Scientist: The target is a bacterial protein containing a polymerase beta nucleotidyltransferase domain, and the binder is a nanobody.

Target sequence: MIDLIADNKEKLTKLCEKYDIQSMYVFGSASTDQLYESSDVDILISFKEIPIERYTDNYFLLHEELERLFGRKVDLITERSLTNPYFIRSVEKTKQLLYAA

Starting nanobody: EVQLVESGGGLVQPGGSLTLSCAASGFSISNSLSAWYRQAPGKKRELVAGIFSGGFPSYMDSVKGRFTISRDNAKNSVYLQMNSLRAEDTAVYYCATEYRSLSSSGYEKTAALWGQGTLVTVSS

What does the site look like?

Colleague: It spans a helical face carrying target Ile52, Tyr55, Phe60 and His63, a strand around Asp75, and nearby Asp40 and Phe87. Numbering runs sequentially along each chain, not by an antibody scheme. All structures and binding effects here are computed predictions rather than measurements.

Scientist: Take Ser58Asn, Thr97Arg and Ala112Leu together. Binder Ser58 rests on target Glu53, Thr97 grazes target Phe60, and Ala112 lies against target Phe60 and His63. Does association become less stable?

Colleague: Yes, it is predicted to be far less stable. No reliable bound arrangement emerges. Crowding near target Phe60 is plausible, but no single mutation can be blamed.

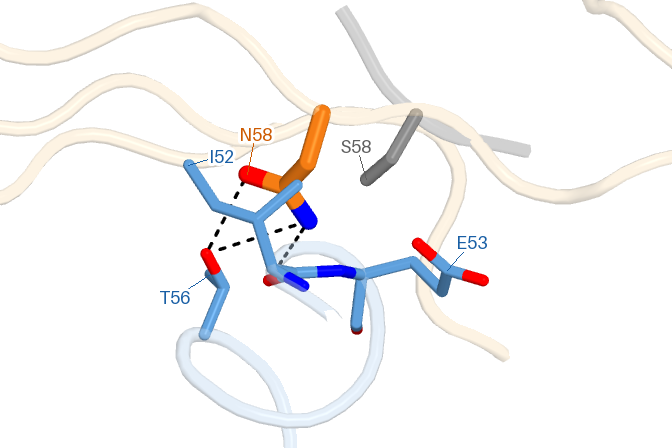
Ser58Asn is shown near target Ile52, Glu53 and Thr56, with the old side chain gray, the new one orange and target residues blue. These views use one predicted model apiece and draw its polar contacts as dashes; only those that persist from model to model count as bonds in the text.

Scientist: In the binder's CDR3 loop, Ala111 touches target His63. Is Ala111Ile harmful or helpful?

Colleague: Very harmful, according to the prediction. The nanobody cannot be placed with confidence. Isoleucine branches close to the backbone, where space may be tight.

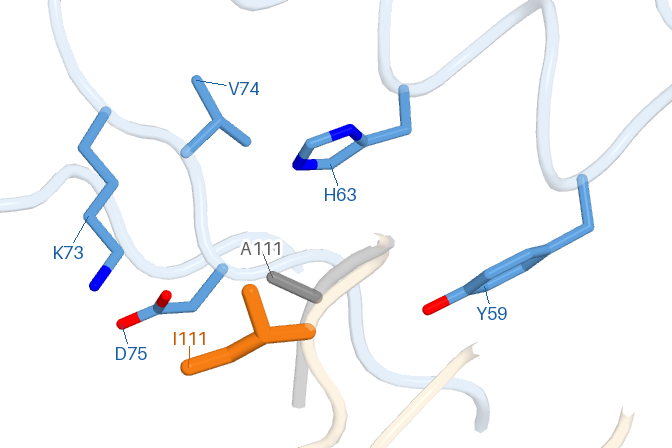
Ala111Ile is shown with target His63, Lys73 and Asp75.

Scientist: Would Ala111Arg, replacing that same alanine, be expected to raise or lower binding relative to the start?

Colleague: Raise it, most likely. Arginine keeps the contact with target His63, lies along Lys73, and forms salt bridges with Asp40 and Asp75. Reaching those acids probably outweighs the like charge of Lys73. This becomes the working design.

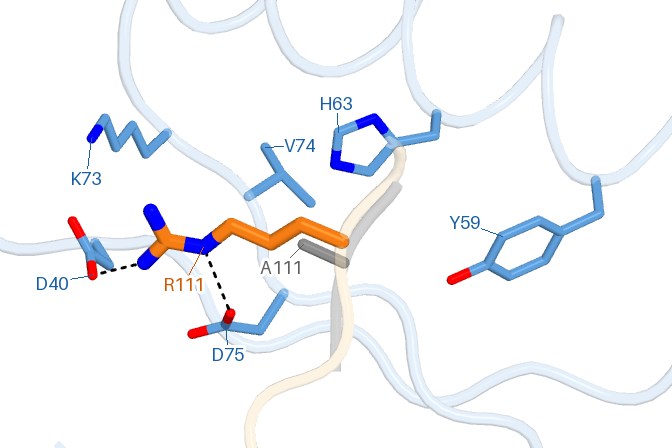
Ala111Arg is shown with target Asp40, His63, Lys73 and Asp75.

Scientist: Binder Leu33, in CDR1, contacts target Tyr55, Thr56 and Phe60, and Ala96, in CDR3, meets that same phenylalanine. Which direction does binding move with Leu33Met, Ala96Ile and Arg111Ser?

Colleague: Sharply downward in the prediction, with no dependable complex. Serine cannot make arginine's salt bridges, and isoleucine may crowd target Phe60, but the effects are not separated.

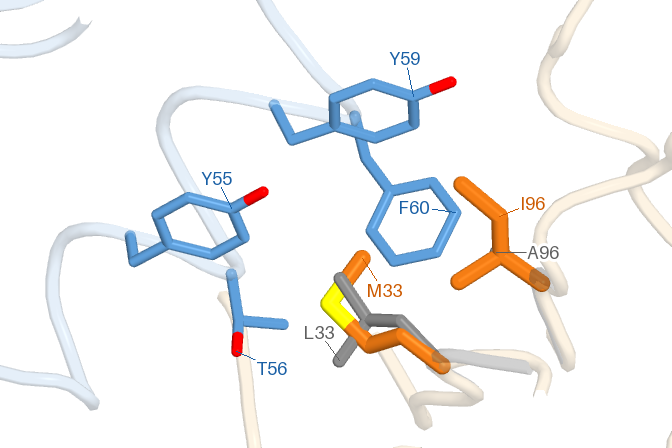
Leu33Met and Ala96Ile are laid onto the earlier design's pose beside target Tyr55, Thr56 and Phe60.

Scientist: Does Leu33Glu alone, replacing the leucine beside those target rings, enhance binding?

Colleague: No, it greatly reduces predicted binding. Glutamate hydrogen-bonds to target Thr56 and still touches Phe60, but leaves Tyr55. Binder Glu98 also loses target Tyr59, among other shifts. Burying a charge among aromatic rings probably costs more than the hydrogen bond returns.

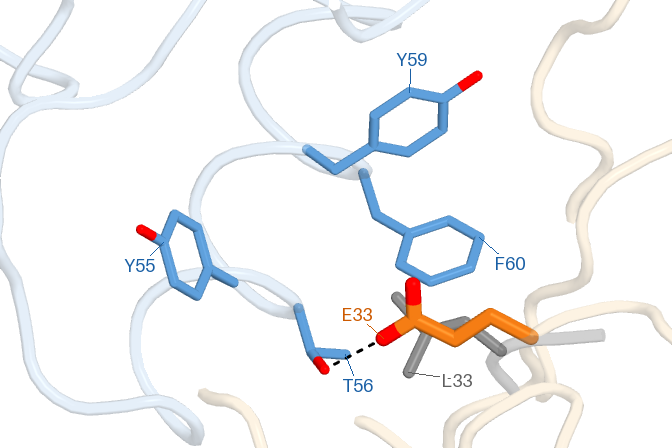
Leu33Glu is shown with target Tyr55, Thr56, Tyr59 and Phe60.

Scientist: Consider Leu33Phe, Phe56Pro and Arg111Lys. Besides that leucine and the salt-bridging arginine, they replace CDR2's Phe56, which leans on target Ile52. Is the binder likely to be stickier?

Colleague: No, it is predicted to be much less sticky. Its placement is too uncertain for contacts to explain why. A bulky ring or proline's backbone constraint could contribute, so lysine cannot be judged separately.

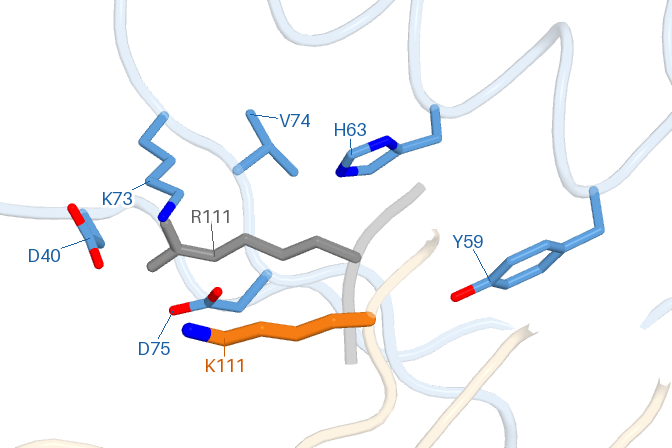
Arg111Lys is shown with target Asp40, Lys73 and Asp75.

Scientist: CDR3's Tyr107 sits against target Phe87 and hydrogen-bonds to target Ser90. Does Tyr107Arg make association less stable?

Colleague: No, computed stability is about the same. Arginine still touches target Phe87 and forms a salt bridge with Asp42, perhaps trading one polar contact for another. The working design keeps tyrosine.

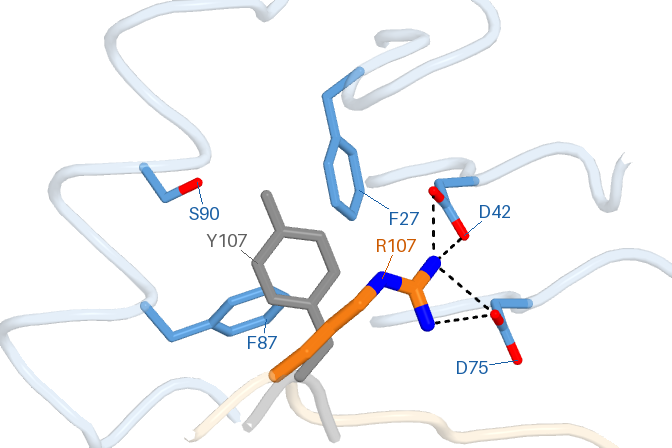
Tyr107Arg is shown with target Asp42, Phe87 and Ser90.

Scientist: Is Ala96Lys, at the alanine facing target Phe60, harmful or helpful?

Colleague: Severely harmful, the prediction suggests, and no trustworthy binding geometry remains. A long, charged side chain probably cannot fit where a methyl group meets the ring.

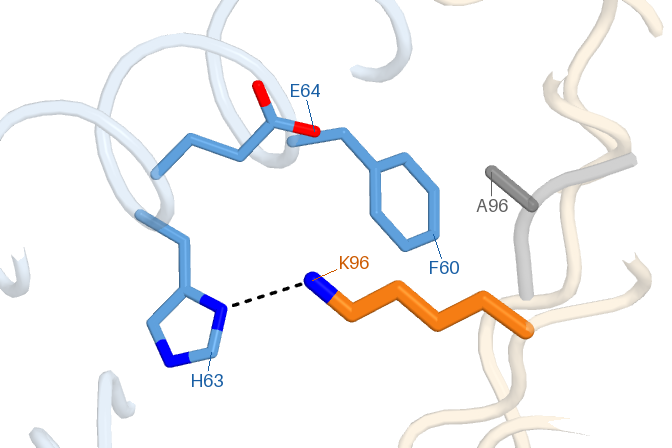
Ala96Lys is shown with target Phe60, His63 and Glu64.

Scientist: CDR3's Thr110 forms a backbone-to-backbone hydrogen bond with target Leu76. Would Thr110Ile raise or lower binding?

Colleague: Neither; binding is expected to stay about level. The bond persists, as it needs no particular side chain, and an added contact with target Ile77 brings no evident benefit. Threonine stays.

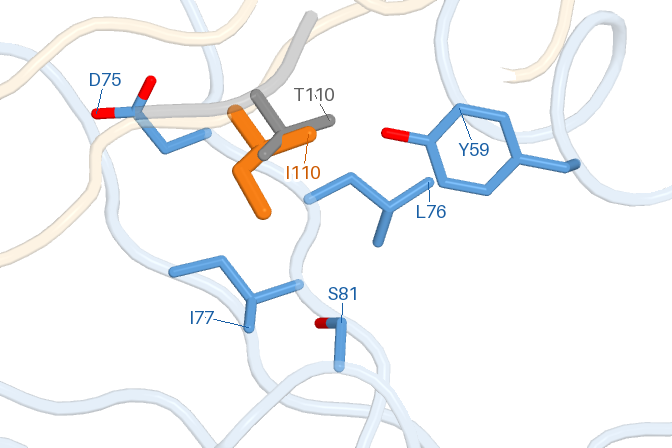
Thr110Ile is shown with target Leu76 and Ile77.

Scientist: Binder Ala35 touches target Phe60, Phe52 covers target Ile52 and Tyr55, and Tyr107 meets target Phe87 and Ser90. Which way does binding move with Ala35Leu, Phe52Tyr and Tyr107Ile?

Colleague: Steeply downward, as modelled, without a credible bound structure. Leucine may overfill the space beside target Phe60, though either accompanying mutation could matter.

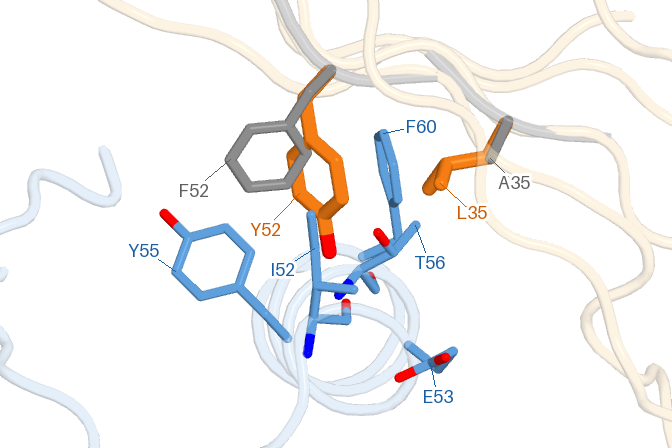
Phe52Tyr and Ala35Leu are laid onto the earlier design's pose beside target Ile52, Tyr55 and Phe60.

Scientist: Does Phe52Met, replacing that CDR2 ring over target Ile52 and Tyr55, enhance binding?

Colleague: Yes, it enhances predicted binding. Methionine keeps both contacts, and binder Leu47 now reaches target Glu53. A flexible hydrophobic chain may let the surfaces settle together better. Phe52Met joins Ala111Arg in the working design.

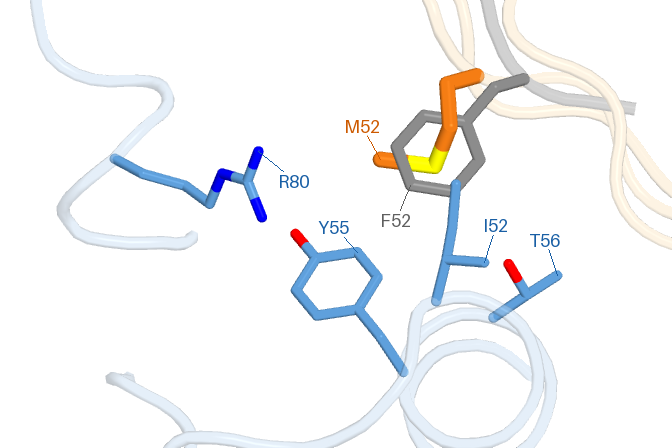
Phe52Met is shown with target Ile52, Tyr55 and Thr56.

Scientist: Is Thr110Asn, at the backbone link to target Leu76, likely to make the binder stickier?

Colleague: No, predicted binding is essentially unchanged. Asparagine preserves the link, hydrogen-bonds to target Tyr59 and touches Ile77, while binder Arg111 shifts its packing from target His63 to Asp75. The new bond may only repay the cost of shedding water. Threonine stays.

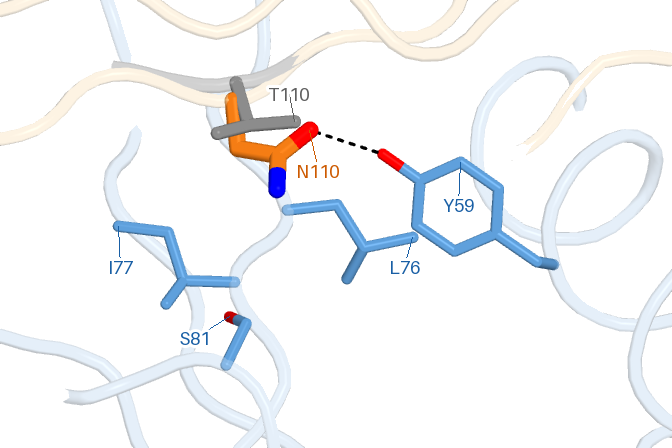
Thr110Asn is shown with target Tyr59, Leu76 and Ile77.

Scientist: Binder Leu33 now contacts target Thr56, Tyr59 and Phe60, Glu108 touches target Phe87, and Lys109 pairs with target Asp40 and Asp75. Do Leu33Glu, Glu108Trp and Lys109Arg destabilize association?

Colleague: Yes, computed stability falls greatly. Arginine keeps the salt bridges, but the new glutamate and tryptophan only skim the target, and binder Met52 loses target Tyr55. Leu33Glu is a likely contributor, given its effect alone.

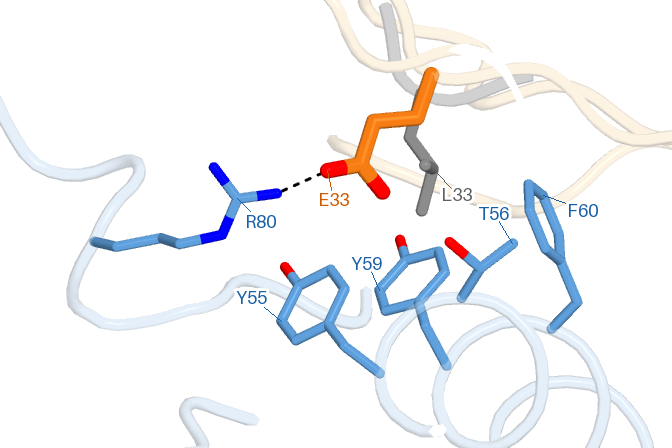
Leu33Glu is shown with target Tyr55, Thr56, Tyr59 and Phe60.

Scientist: Binder Phe56 rests on target Ile52, Tyr107 on target Phe27 and Phe87, and Arg111 bridges to target Asp40 and Asp75. Are Phe56Glu, Tyr107Leu and Arg111Tyr together harmful or helpful?

Colleague: Helpful, by the prediction. Glu56 still touches target Ile52, and Leu107 target Phe87. Tyr111 hydrogen-bonds to target Asp40 and lies across Lys73, Val74 and Asp75. Elsewhere, binder Tyr99 gains a hydrogen bond to target Lys73, Ser58 reaches target Ile52, and Met60 meets target Glu53, though Glu108 leaves target Phe87. Broader packing without charge repulsion may compensate for the lost salt bridges, but the credit belongs to the set. All three enter the working design.

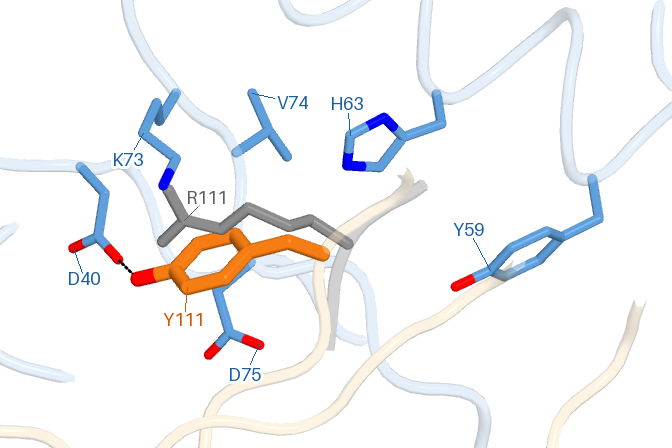
Arg111Tyr is shown with target Asp40, Lys73, Val74 and Asp75.

Scientist: Binder Leu33 sits on target Thr56, Tyr59 and Phe60, Gly50 brushes target Thr56, and Met52 covers target Ile52 and Tyr55. Would Leu33Arg, Gly50Leu and Met52Glu be expected to raise or lower binding?

Colleague: Lower it greatly, the prediction says. Arg33 and Glu52 hydrogen-bond to target Thr56, and Leu50 presses on target Glu53 and Thr56, both of which binder Leu47 loses. Charge and added bulk may jointly disrupt a largely hydrophobic patch.

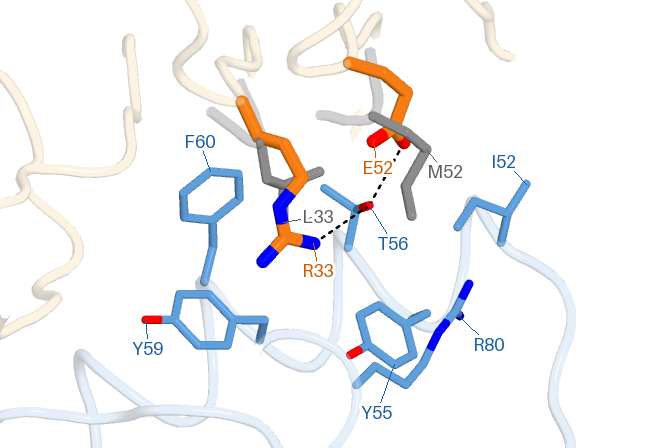
Leu33Arg and Met52Glu are shown with target Ile52, Tyr55, Thr56 and Phe60.

Scientist: CDR2's Ser58 touches target Ile52 and Glu53. Which direction does binding move with Ser58Ala?

Colleague: Nowhere; the prediction stays roughly flat. Alanine keeps both contacts, suggesting the hydroxyl adds little. Serine stays.

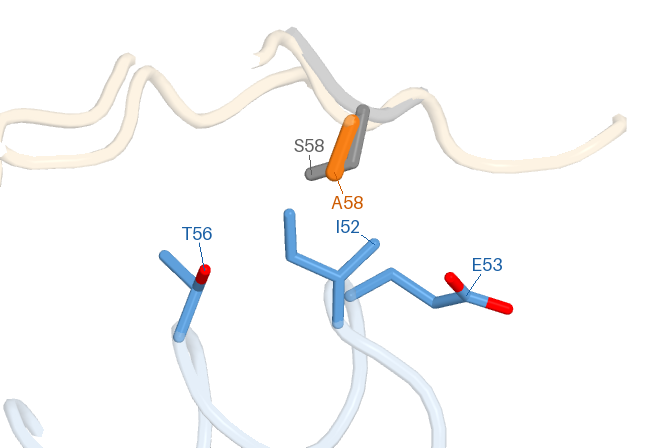
Ser58Ala is shown with target Ile52, Glu53 and Thr56.

Scientist: Does Ser58Lys, at that same serine, enhance binding?

Colleague: No, it strongly reduces modelled binding, leaving no convincing docked arrangement. Although target Glu53 offers an opposite charge, there is probably room only for a small residue.

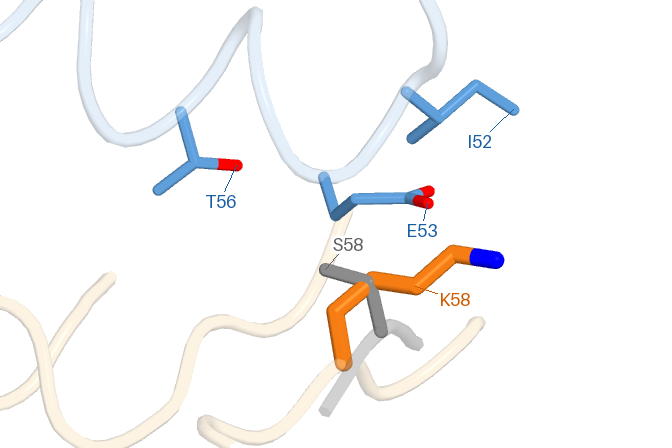
Ser58Lys is shown with target Ile52, Glu53 and Thr56.

Scientist: Binder Leu107 lies against target Phe87. Is Leu107Asp likely to make the binder stickier?

Colleague: No, binding is expected to be much the same. Aspartate also touches target Phe87. The position may be exposed enough for a charge to stay hydrated. Leucine stays.

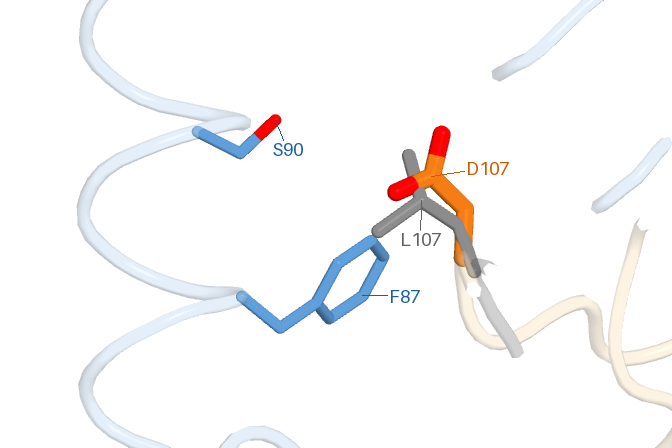
Leu107Asp is shown with target Phe87 and Ser90.

Scientist: Does Leu33Thr, replacing the leucine on target Thr56, Tyr59 and Phe60, make association less stable?

Colleague: Yes, it is predicted to be less stable. Threonine retains only target Phe60, and binder Leu47, Ser58 and Met60 lose contacts around target Ile52 and Glu53. The shorter, more polar side chain probably underfills the space, so leucine stays.

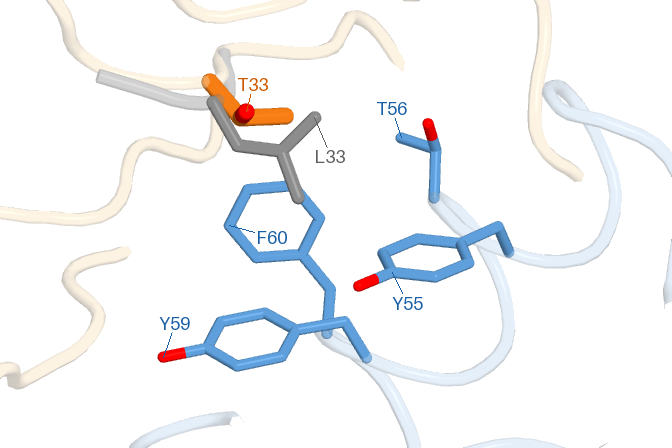
Leu33Thr is shown with target Thr56, Tyr59 and Phe60.

Scientist: Which design is best overall?

Colleague: The one carrying Phe52Met, Phe56Glu, Tyr107Leu and Ala111Tyr, which is predicted to bind far better than the start.

Its sequence: EVQLVESGGGLVQPGGSLTLSCAASGFSISNSLSAWYRQAPGKKRELVAGIMSGGEPSYMDSVKGRFTISRDNAKNSVYLQMNSLRAEDTAVYYCATEYRSLSSSGLEKTYALWGQGTLVTVSS

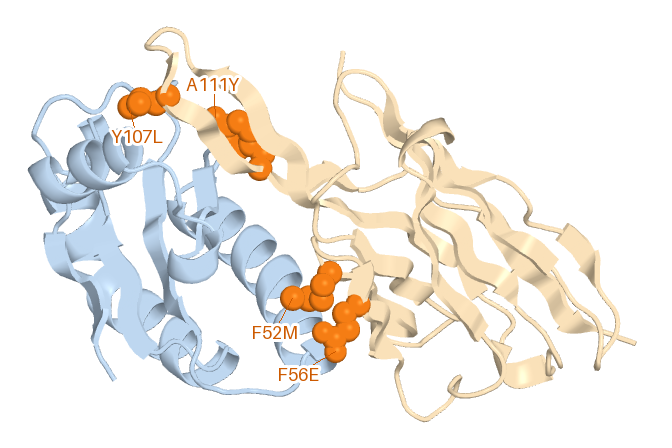
The whole final complex shows the target in pale blue and the binder in pale orange, with side chains that differ from the start as orange spheres.

Scientist: What does this target want from a binder?

Colleague: The predictions favor a close, nonpolar fit around target Phe60, with leucine at binder position 33 and alanines at 35, 96 and 112, although only 96 among those alanines is varied alone. They favor flexible, hydrophobic methionine at 52 and a small residue at 58. At 111, they favor a side chain that reaches target Asp40 and Asp75: arginine, or tyrosine alongside Glu56 and Leu107.

The best design also retains polar links from binder Tyr37 to target Asp57, Arg45 to target Glu64, and Lys109 to target Asp40, plus the backbone pairing of Thr110 with target Leu76. Side chains at binder positions 107 and 110 can vary with little predicted effect. The predictions argue against charge or a short polar residue at 33, lysine at 58 or 96, and isoleucine at 111.